# A nanobody against a CHC2-type zinc finger protein

The starting design is a nanobody with no reliably predicted way of sitting on its target, a zinc finger CHC2-type domain-containing protein from Pseudomonadota.

Target, possibly one domain of the full protein: MMTNQRKAARYSNTQAARKQNLNADYIKQTLAPRDLYRHELPGAPLKKHGWNDGGLCPFHSDNKPGSFRVNLATGAYKCFACGAAGADVIAFAMALYGLQFVEALAKLADDWGLAW

Starting nanobody: QVQLQESGGGLVQPGSSLRLSCAASGFDDDYEDMHWVRQAPGKGPEWVSIINDDGNWTNYATSVKGRFSISRDNPSKTLYLQMNSLRPEDSAVYYCARPGPDSSSVDFDFPFDYRGQGTQVTVSS

Structure prediction before any mutation:
Amino acid sequence: MMTNQRKAARYSNTQAARKQNLNADYIKQTLAPRDLYRHELPGAPLKKHGWNDGGLCPFHSDNKPGSFRVNLATGAYKCFACGAAGADVIAFAMALYGLQFVEALAKLADDWGLAW
Amino acid sequence: QVQLQESGGGLVQPGSSLRLSCAASGFDDDYEDMHWVRQAPGKGPEWVSIINDDGNWTNYATSVKGRFSISRDNPSKTLYLQMNSLRPEDSAVYYCARPGPDSSSVDFDFPFDYRGQGTQVTVSS
Repeated sequence: MMTNQRKAARYSNTQAARKQNLNADYIKQTLAPRDLYRHELPGAPLKKHGWNDGGLCPFHSDNKPGSFRVNLATGAYKCFACGAAGADVIAFAMALYGLQFVEALAKLADDWGLAW
Repeated sequence: QVQLQESGGGLVQPGSSLRLSCAASGFDDDYEDMHWVRQAPGKGPEWVSIINDDGNWTNYATSVKGRFSISRDNPSKTLYLQMNSLRPEDSAVYYCARPGPDSSSVDFDFPFDYRGQGTQVTVSS
């Protein structure tokens, strides 16, 4: 049911969207990996569609770029020097911030202004 | 039709050298990051080395640094691995590999969509 664009309709839709969108699939569909990695990896060139040089690895003491790779289509990451790896941006946030799964979802939603 | 084909493996003695080759064909994009991975019997795959699309940046697993050298010749679409000072623990099937531009899933230890049939390297007396 579509209500008008008044404040009450927006508030109701926002609450429904948060209930509907508190899950990993919504975060991955809404938060583009390119936006997250451009923010979190400020020195990385990030020009290709898939796998890119991610710059210095944030998960070990790294002074030479090249070992840390990120996928801008899937959000996956891999460091070929220290073995840090994850399949998506949620796994990246969990590892980077030391968060549990639900905490990482909430942080990503809050940081990126996603309805949840 | 997309293909990667490795060659140059063999049975050698410890301390020997081998040069592996990987011929790439059928890819729409001319160049991509390329990798060598290896797998010994009864073990999981082990990443060995990466070279970027331009060939000006490389890195290696700690176990092979100083002994192995990755290179590429982009006009011939060929990837190489020069293996020096070979040891018995280097015995494995060696694969060249590259990621797809649109990887739908990632093995955390082996995140590659394309690899060849492999070439066997056996180092024993």

Numbering runs sequentially along each chain and follows no antibody scheme. Nothing here is measured at the bench; structures and outcomes alike are computed. Each trial makes its swaps in the incumbent, the best binder so far, and is judged against it.

## The three binding loops

Trial 1 makes E32R/S104N, in CDR1 and CDR3, where neither old residue has contacts we can trust. Relative to the starting design, the pair is predicted to disfavor complex formation. The pose remains uncertain, so I can offer no structural reason, and the start stays the incumbent.

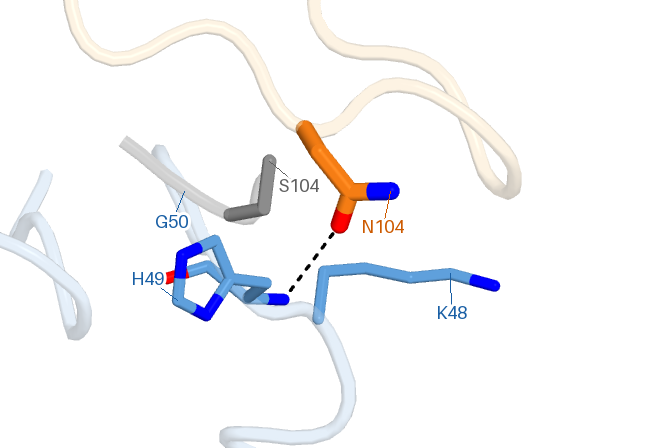
S104N near target K48, H49 and G50, with the old binder laid onto the new pose, the old side chain gray, the new one orange and target residues blue. Only one of the repeated predictions is pictured each time, with dashes for its possible hydrogen bonds; the discussion ignores those that don't recur across predictions.

Trial 2 makes W57T/P99L, in CDR2 and CDR3, again with no dependable contacts beforehand. The computed outcome is positive for binding, and both swaps carry forward. A pose now emerges, with binder L99 against target W51, a strand residue, and binder T57 grazing target D53, P65 and G66. Leucine on an indole ring is a plausible hydrophobic foothold, though shedding bulk at 57 may also help.

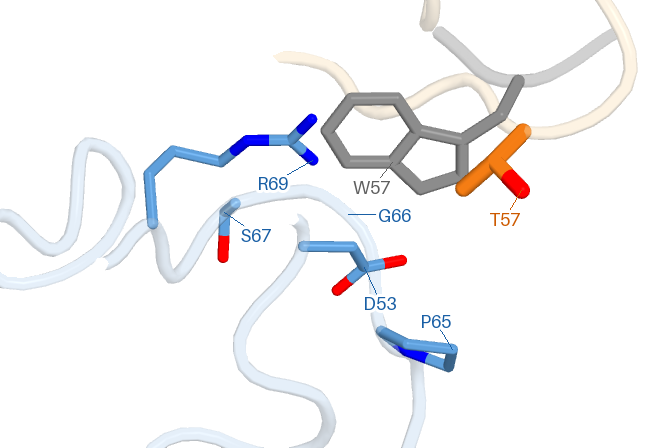
W57T beside target D53, P65, G66, S67 and R69.

Trial 3 makes E32W/S104I. In the incumbent, binder E32 forms a salt bridge with target K48, and binder S104 rests on target A87. I'd call the pair a predicted loser for binding. The tryptophan lies against target K48, the isoleucine meets target H49, and the pose shifts, breaking binder D33's salt bridges to target K48 and R69. The new packing probably cannot repay the lost charge pairing.

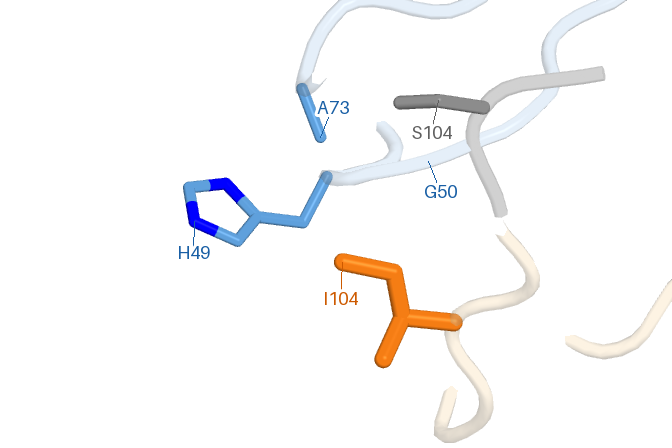
S104I near target H49, G50 and A73, with the old binder laid onto the new pose.

Trial 4 makes L99P/G100D in CDR3, where the leucine side chain and a hydrogen bond from the glycine backbone both engage target W51. In this binder, the pair reduces predicted binding. The proline only brushes target W51 and R69, and the aspartate finds no lasting partner. Loosening the hold on that tryptophan is the likely cost, though I cannot divide it between the swaps.

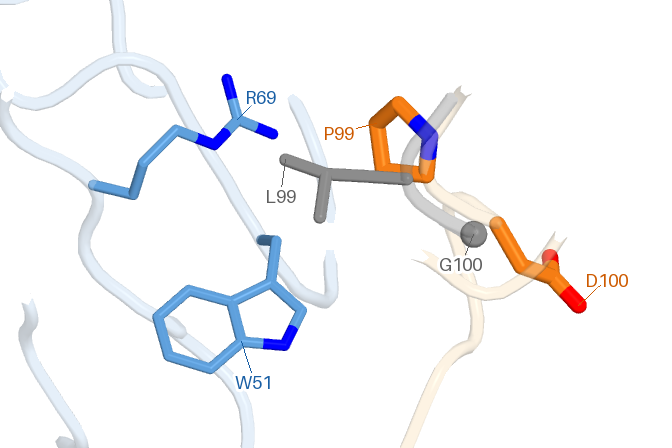
L99P/G100D near target W51 and R69, with the old binder superposed on the new pose.

Trial 5 makes E32W/T58Y. Binder E32 pairs with target K48, while the backbone of binder T58, in CDR2, hydrogen-bonds to target K64. It would seem that these swaps leave modelled affinity lower. The pose shifts, the tryptophan has no stable contact, and the tyrosine just reaches target K64. The aromatic rings apparently offer little in exchange for polar bonds to these loop lysines.

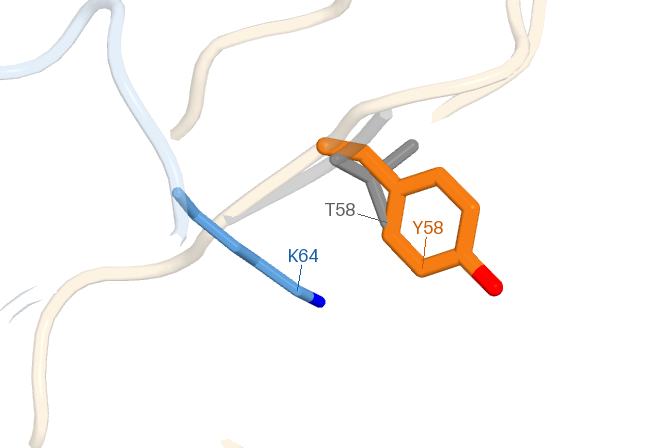
T58Y near target K64, with the old binder laid onto the new pose.

Trial 6 makes T57F/D113P. Binder T57 skims target D53, P65 and G66, while binder D113, in CDR3, has no regular partner on the target. Relative to the incumbent, the pair is expected to disfavor complex formation. The phenylalanine settles on target P65 and G66, and other contacts appear, but binder D33 and D53 lose their salt bridges to target K48. That loss may outweigh the gains, and the proline could also distort CDR3.

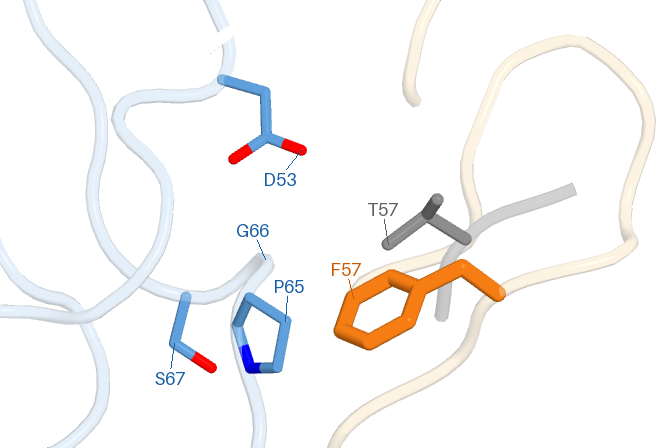
T57F beside target D53, P65, G66 and S67.

## Around target K48, W51 and R69

Trial 7 makes E32D alone, shortening the CDR1 acid that pairs with target K48. Computed against the incumbent, the outcome is positive for binding, and E32D joins W57T/P99L. The aspartate makes the same salt bridge, so the contacts do not explain the gain. Perhaps a shorter side chain gives up less freedom in holding the lysine.

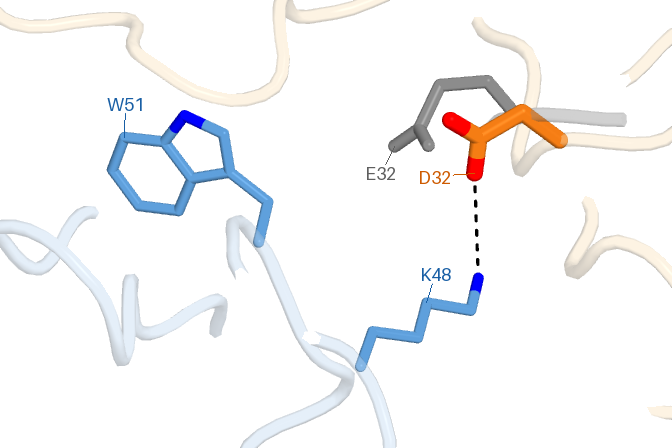
E32D beside target K48 and W51.

Trial 8 makes S103N in CDR3, where the serine lightly touches target W51, N71 and T74. I'd expect this one to be a loser for binding. The asparagine leans on target T74, but binder N52 loses its hydrogen bonds to target D53 and R69, and binder D53 lets go of target K48. Accommodating the longer side chain may unsettle CDR2.

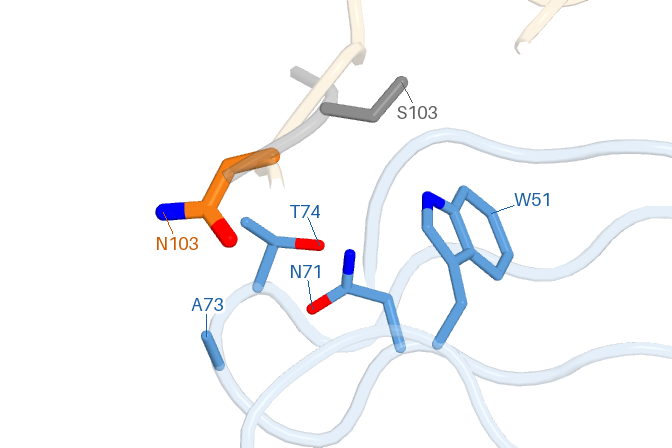
S103N beside target W51, N71, A73 and T74.

Trial 9 makes D32I/D33Q in CDR1. Both aspartates pair with target K48, and binder D33 also pairs with target R69. In this binder, the swaps sharply reduce predicted binding. The pose shifts, leaving the isoleucine without a stable contact and the glutamine grazing target D53, G66 and R69. Neutral side chains presumably cannot hold this basic patch as carboxylates do.

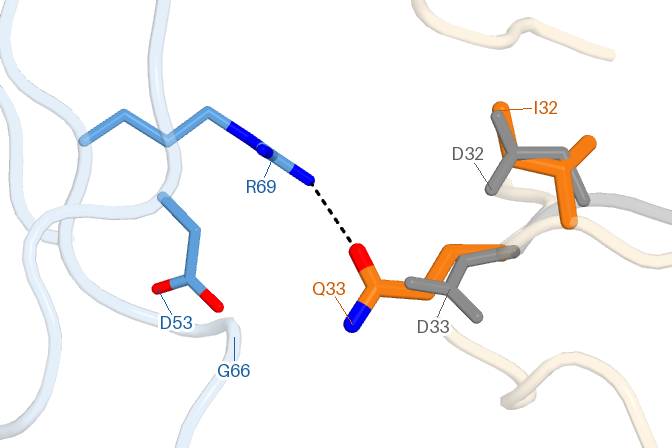
D32I/D33Q near target D53, G66 and R69, with the old binder superposed on the new pose.

Trial 10 makes D33T/N59L. Binder D33 bridges target K48 and R69; binder N59, in CDR2, hydrogen-bonds to the backbone of target K64 and P65 and lies against K64 and G66. It would seem that the pair leaves computed affinity far lower. In a shifted pose, the threonine scarcely reaches target R69 and the leucine sits on target S67. Either the missing charge or the missing amide could be responsible.

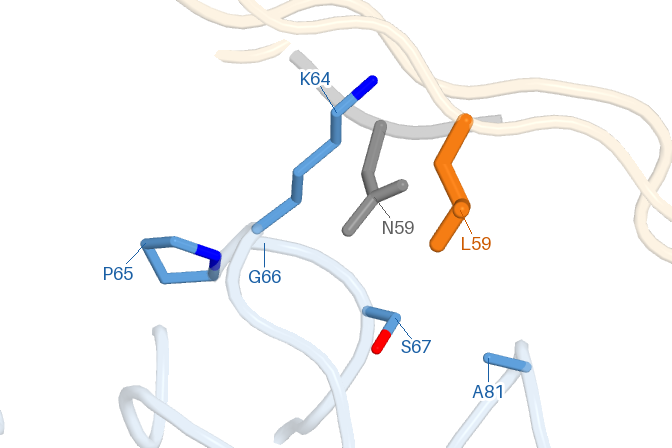
N59L beside target K64, P65, G66, S67 and A81.

Trial 11 makes N52V in CDR2, where the asparagine hydrogen-bonds to target strand residues D53 and R69. Relative to the incumbent, the swap is predicted to strongly disfavor complex formation. Valine makes no lasting contact, the pose moves, and binder D33 and D53 lose their salt bridges to target K48. An amide can both donate to an aspartate and accept from an arginine, so I suspect it keeps this polar network aligned.

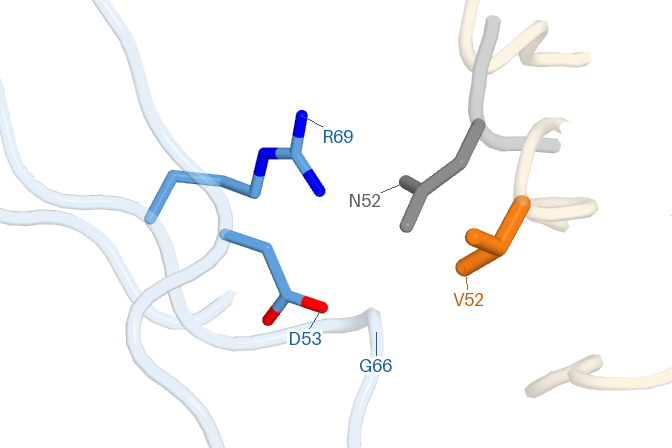
N52V beside target D53, G66 and R69.

## Target F80 and the polar loops

Trial 12 makes F112M in CDR3, where the ring lies against target F80. The computed outcome is strongly negative for binding. Methionine still meets target F80, but binder I50 leaves target G66 and binder N52 loses its hydrogen bonds. The rigid ring may brace the interface in a way a flexible chain cannot.

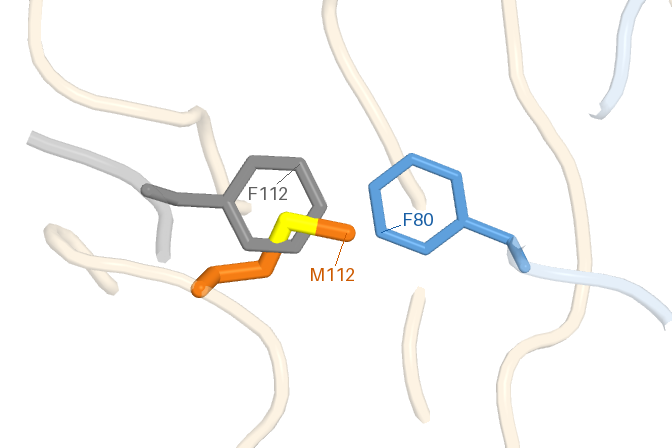
F112M beside target F80.

Trial 13 makes D33W/D53Y, in CDR1 and CDR2. Both binder acids pair with target K48, and D33 with target R69 too. I'd call this a heavy loser for predicted binding. The nanobody adopts a different pose, with the tryptophan hydrogen-bonded to the backbone of target K64 and nestled against K64, G66, S67 and A81, while the tyrosine has no steady partner. Those acids probably help set the orientation.

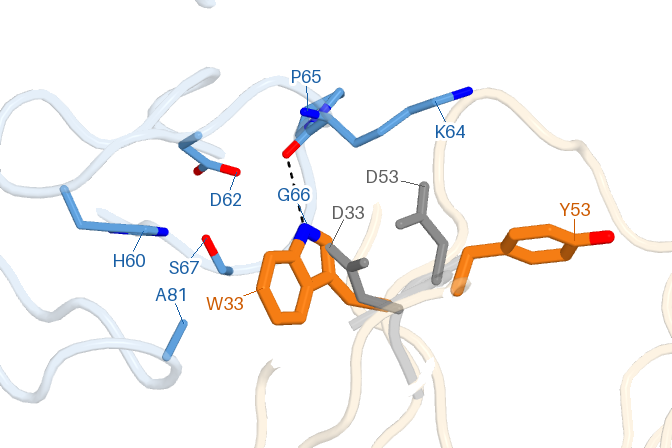
D33W/D53Y near target H60, D62, K64 to S67 and A81, with the old binder laid onto the new pose.

Trial 14 makes D32Y alone, replacing a CDR1 partner of target K48. In this binder, the swap greatly reduces modelled binding. Tyrosine finds no stable contact, and binder N52 again loses its hydrogen bonds. Together with the earlier variants here, this suggests that position 32 needs negative charge rather than surface area.

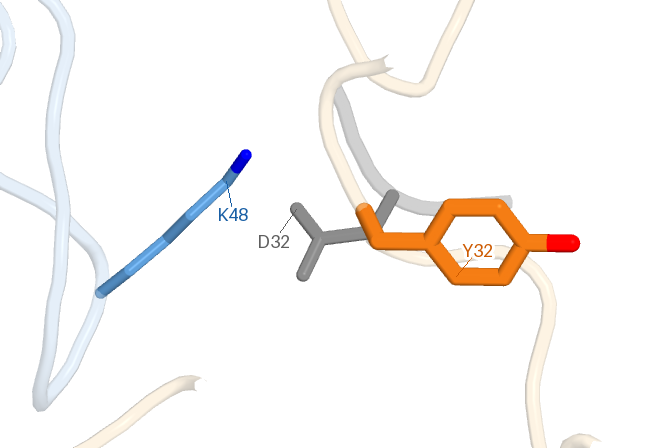
D32Y beside target K48.

Trial 15 makes N59E, at the CDR2 amide that bonds to the backbone of target K64 and P65. It would seem that this leaves predicted affinity much lower. Glutamate only skims target G66 and S67, and binder D33 loses its bridge to target K48. Like leucine, a charged glutamate side chain cannot donate hydrogen bonds to backbone carbonyls, which is likely what this loop requires.

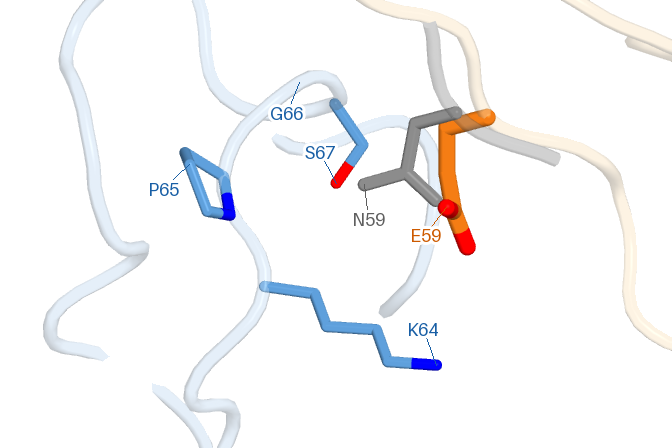
N59E beside target K64, P65, G66 and S67.

Trial 16 makes S103T/P111I in CDR3. The serine brushes target W51, N71 and T74, and the proline rests on target F80. Relative to the incumbent, the pair is predicted to strongly favor complex formation, and both swaps are kept. Threonine fits against target W51, N71, T74 and A76 and hydrogen-bonds to T74, while isoleucine spans target W51, K78 and F80. Binder L99 gains target R69 and F80, although binder F108 gives up target K78, A85 and G86. The branched side chains probably cover the strand face better, but neither can be credited alone.

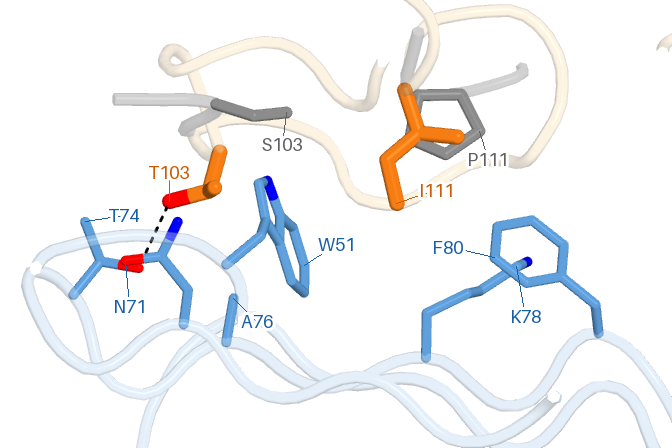
S103T/P111I beside target W51, N71, T74, A76, K78 and F80.

## The whole interface

The best design carries E32D/W57T/P99L/S103T/P111I. Its modelled interface is confident, and it is predicted to bind far better than the start.

Final nanobody: QVQLQESGGGLVQPGSSLRLSCAASGFDDDYDDMHWVRQAPGKGPEWVSIINDDGNTTNYATSVKGRFSISRDNPSKTLYLQMNSLRPEDSAVYYCARLGPDTSSVDFDFIFDYRGQGTQVTVSS

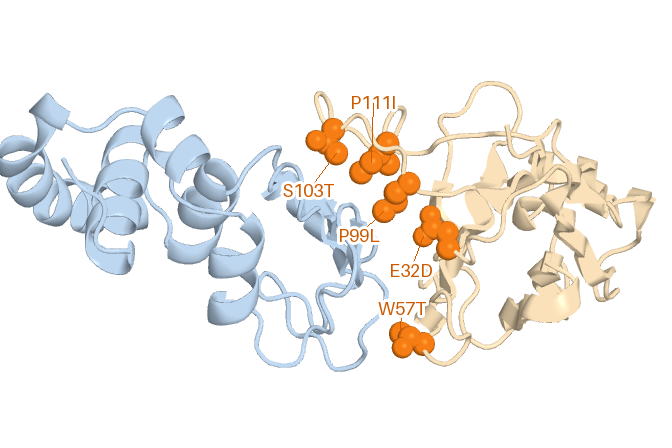
The final complex, with the target pale blue, the binder pale orange and side chains that differ from the start as orange spheres.

The predictions favor a binder that combines a polar network with snug hydrophobic packing. On the polar side, they favor aspartates at binder 32, 33 and 53, facing the basic patch of target K47, K48 and R69. They also favor asparagine at binder 52, linking target D53 and R69, and at binder 59, bonding to the backbone of target K64 and P65.

Over target W51 and F80, the favored binder has aliphatic L99 and I111, aromatic F112, and G100 offering its backbone, with the small, branched T103 hydrogen-bonding to target T74. Of these, only F112 is tested alone; the rest draw their support from paired swaps.

The predictions argue against trading the acids for neutral or bulky residues, removing either amide, or gaining local packing at the expense of the network around target K48 and R69.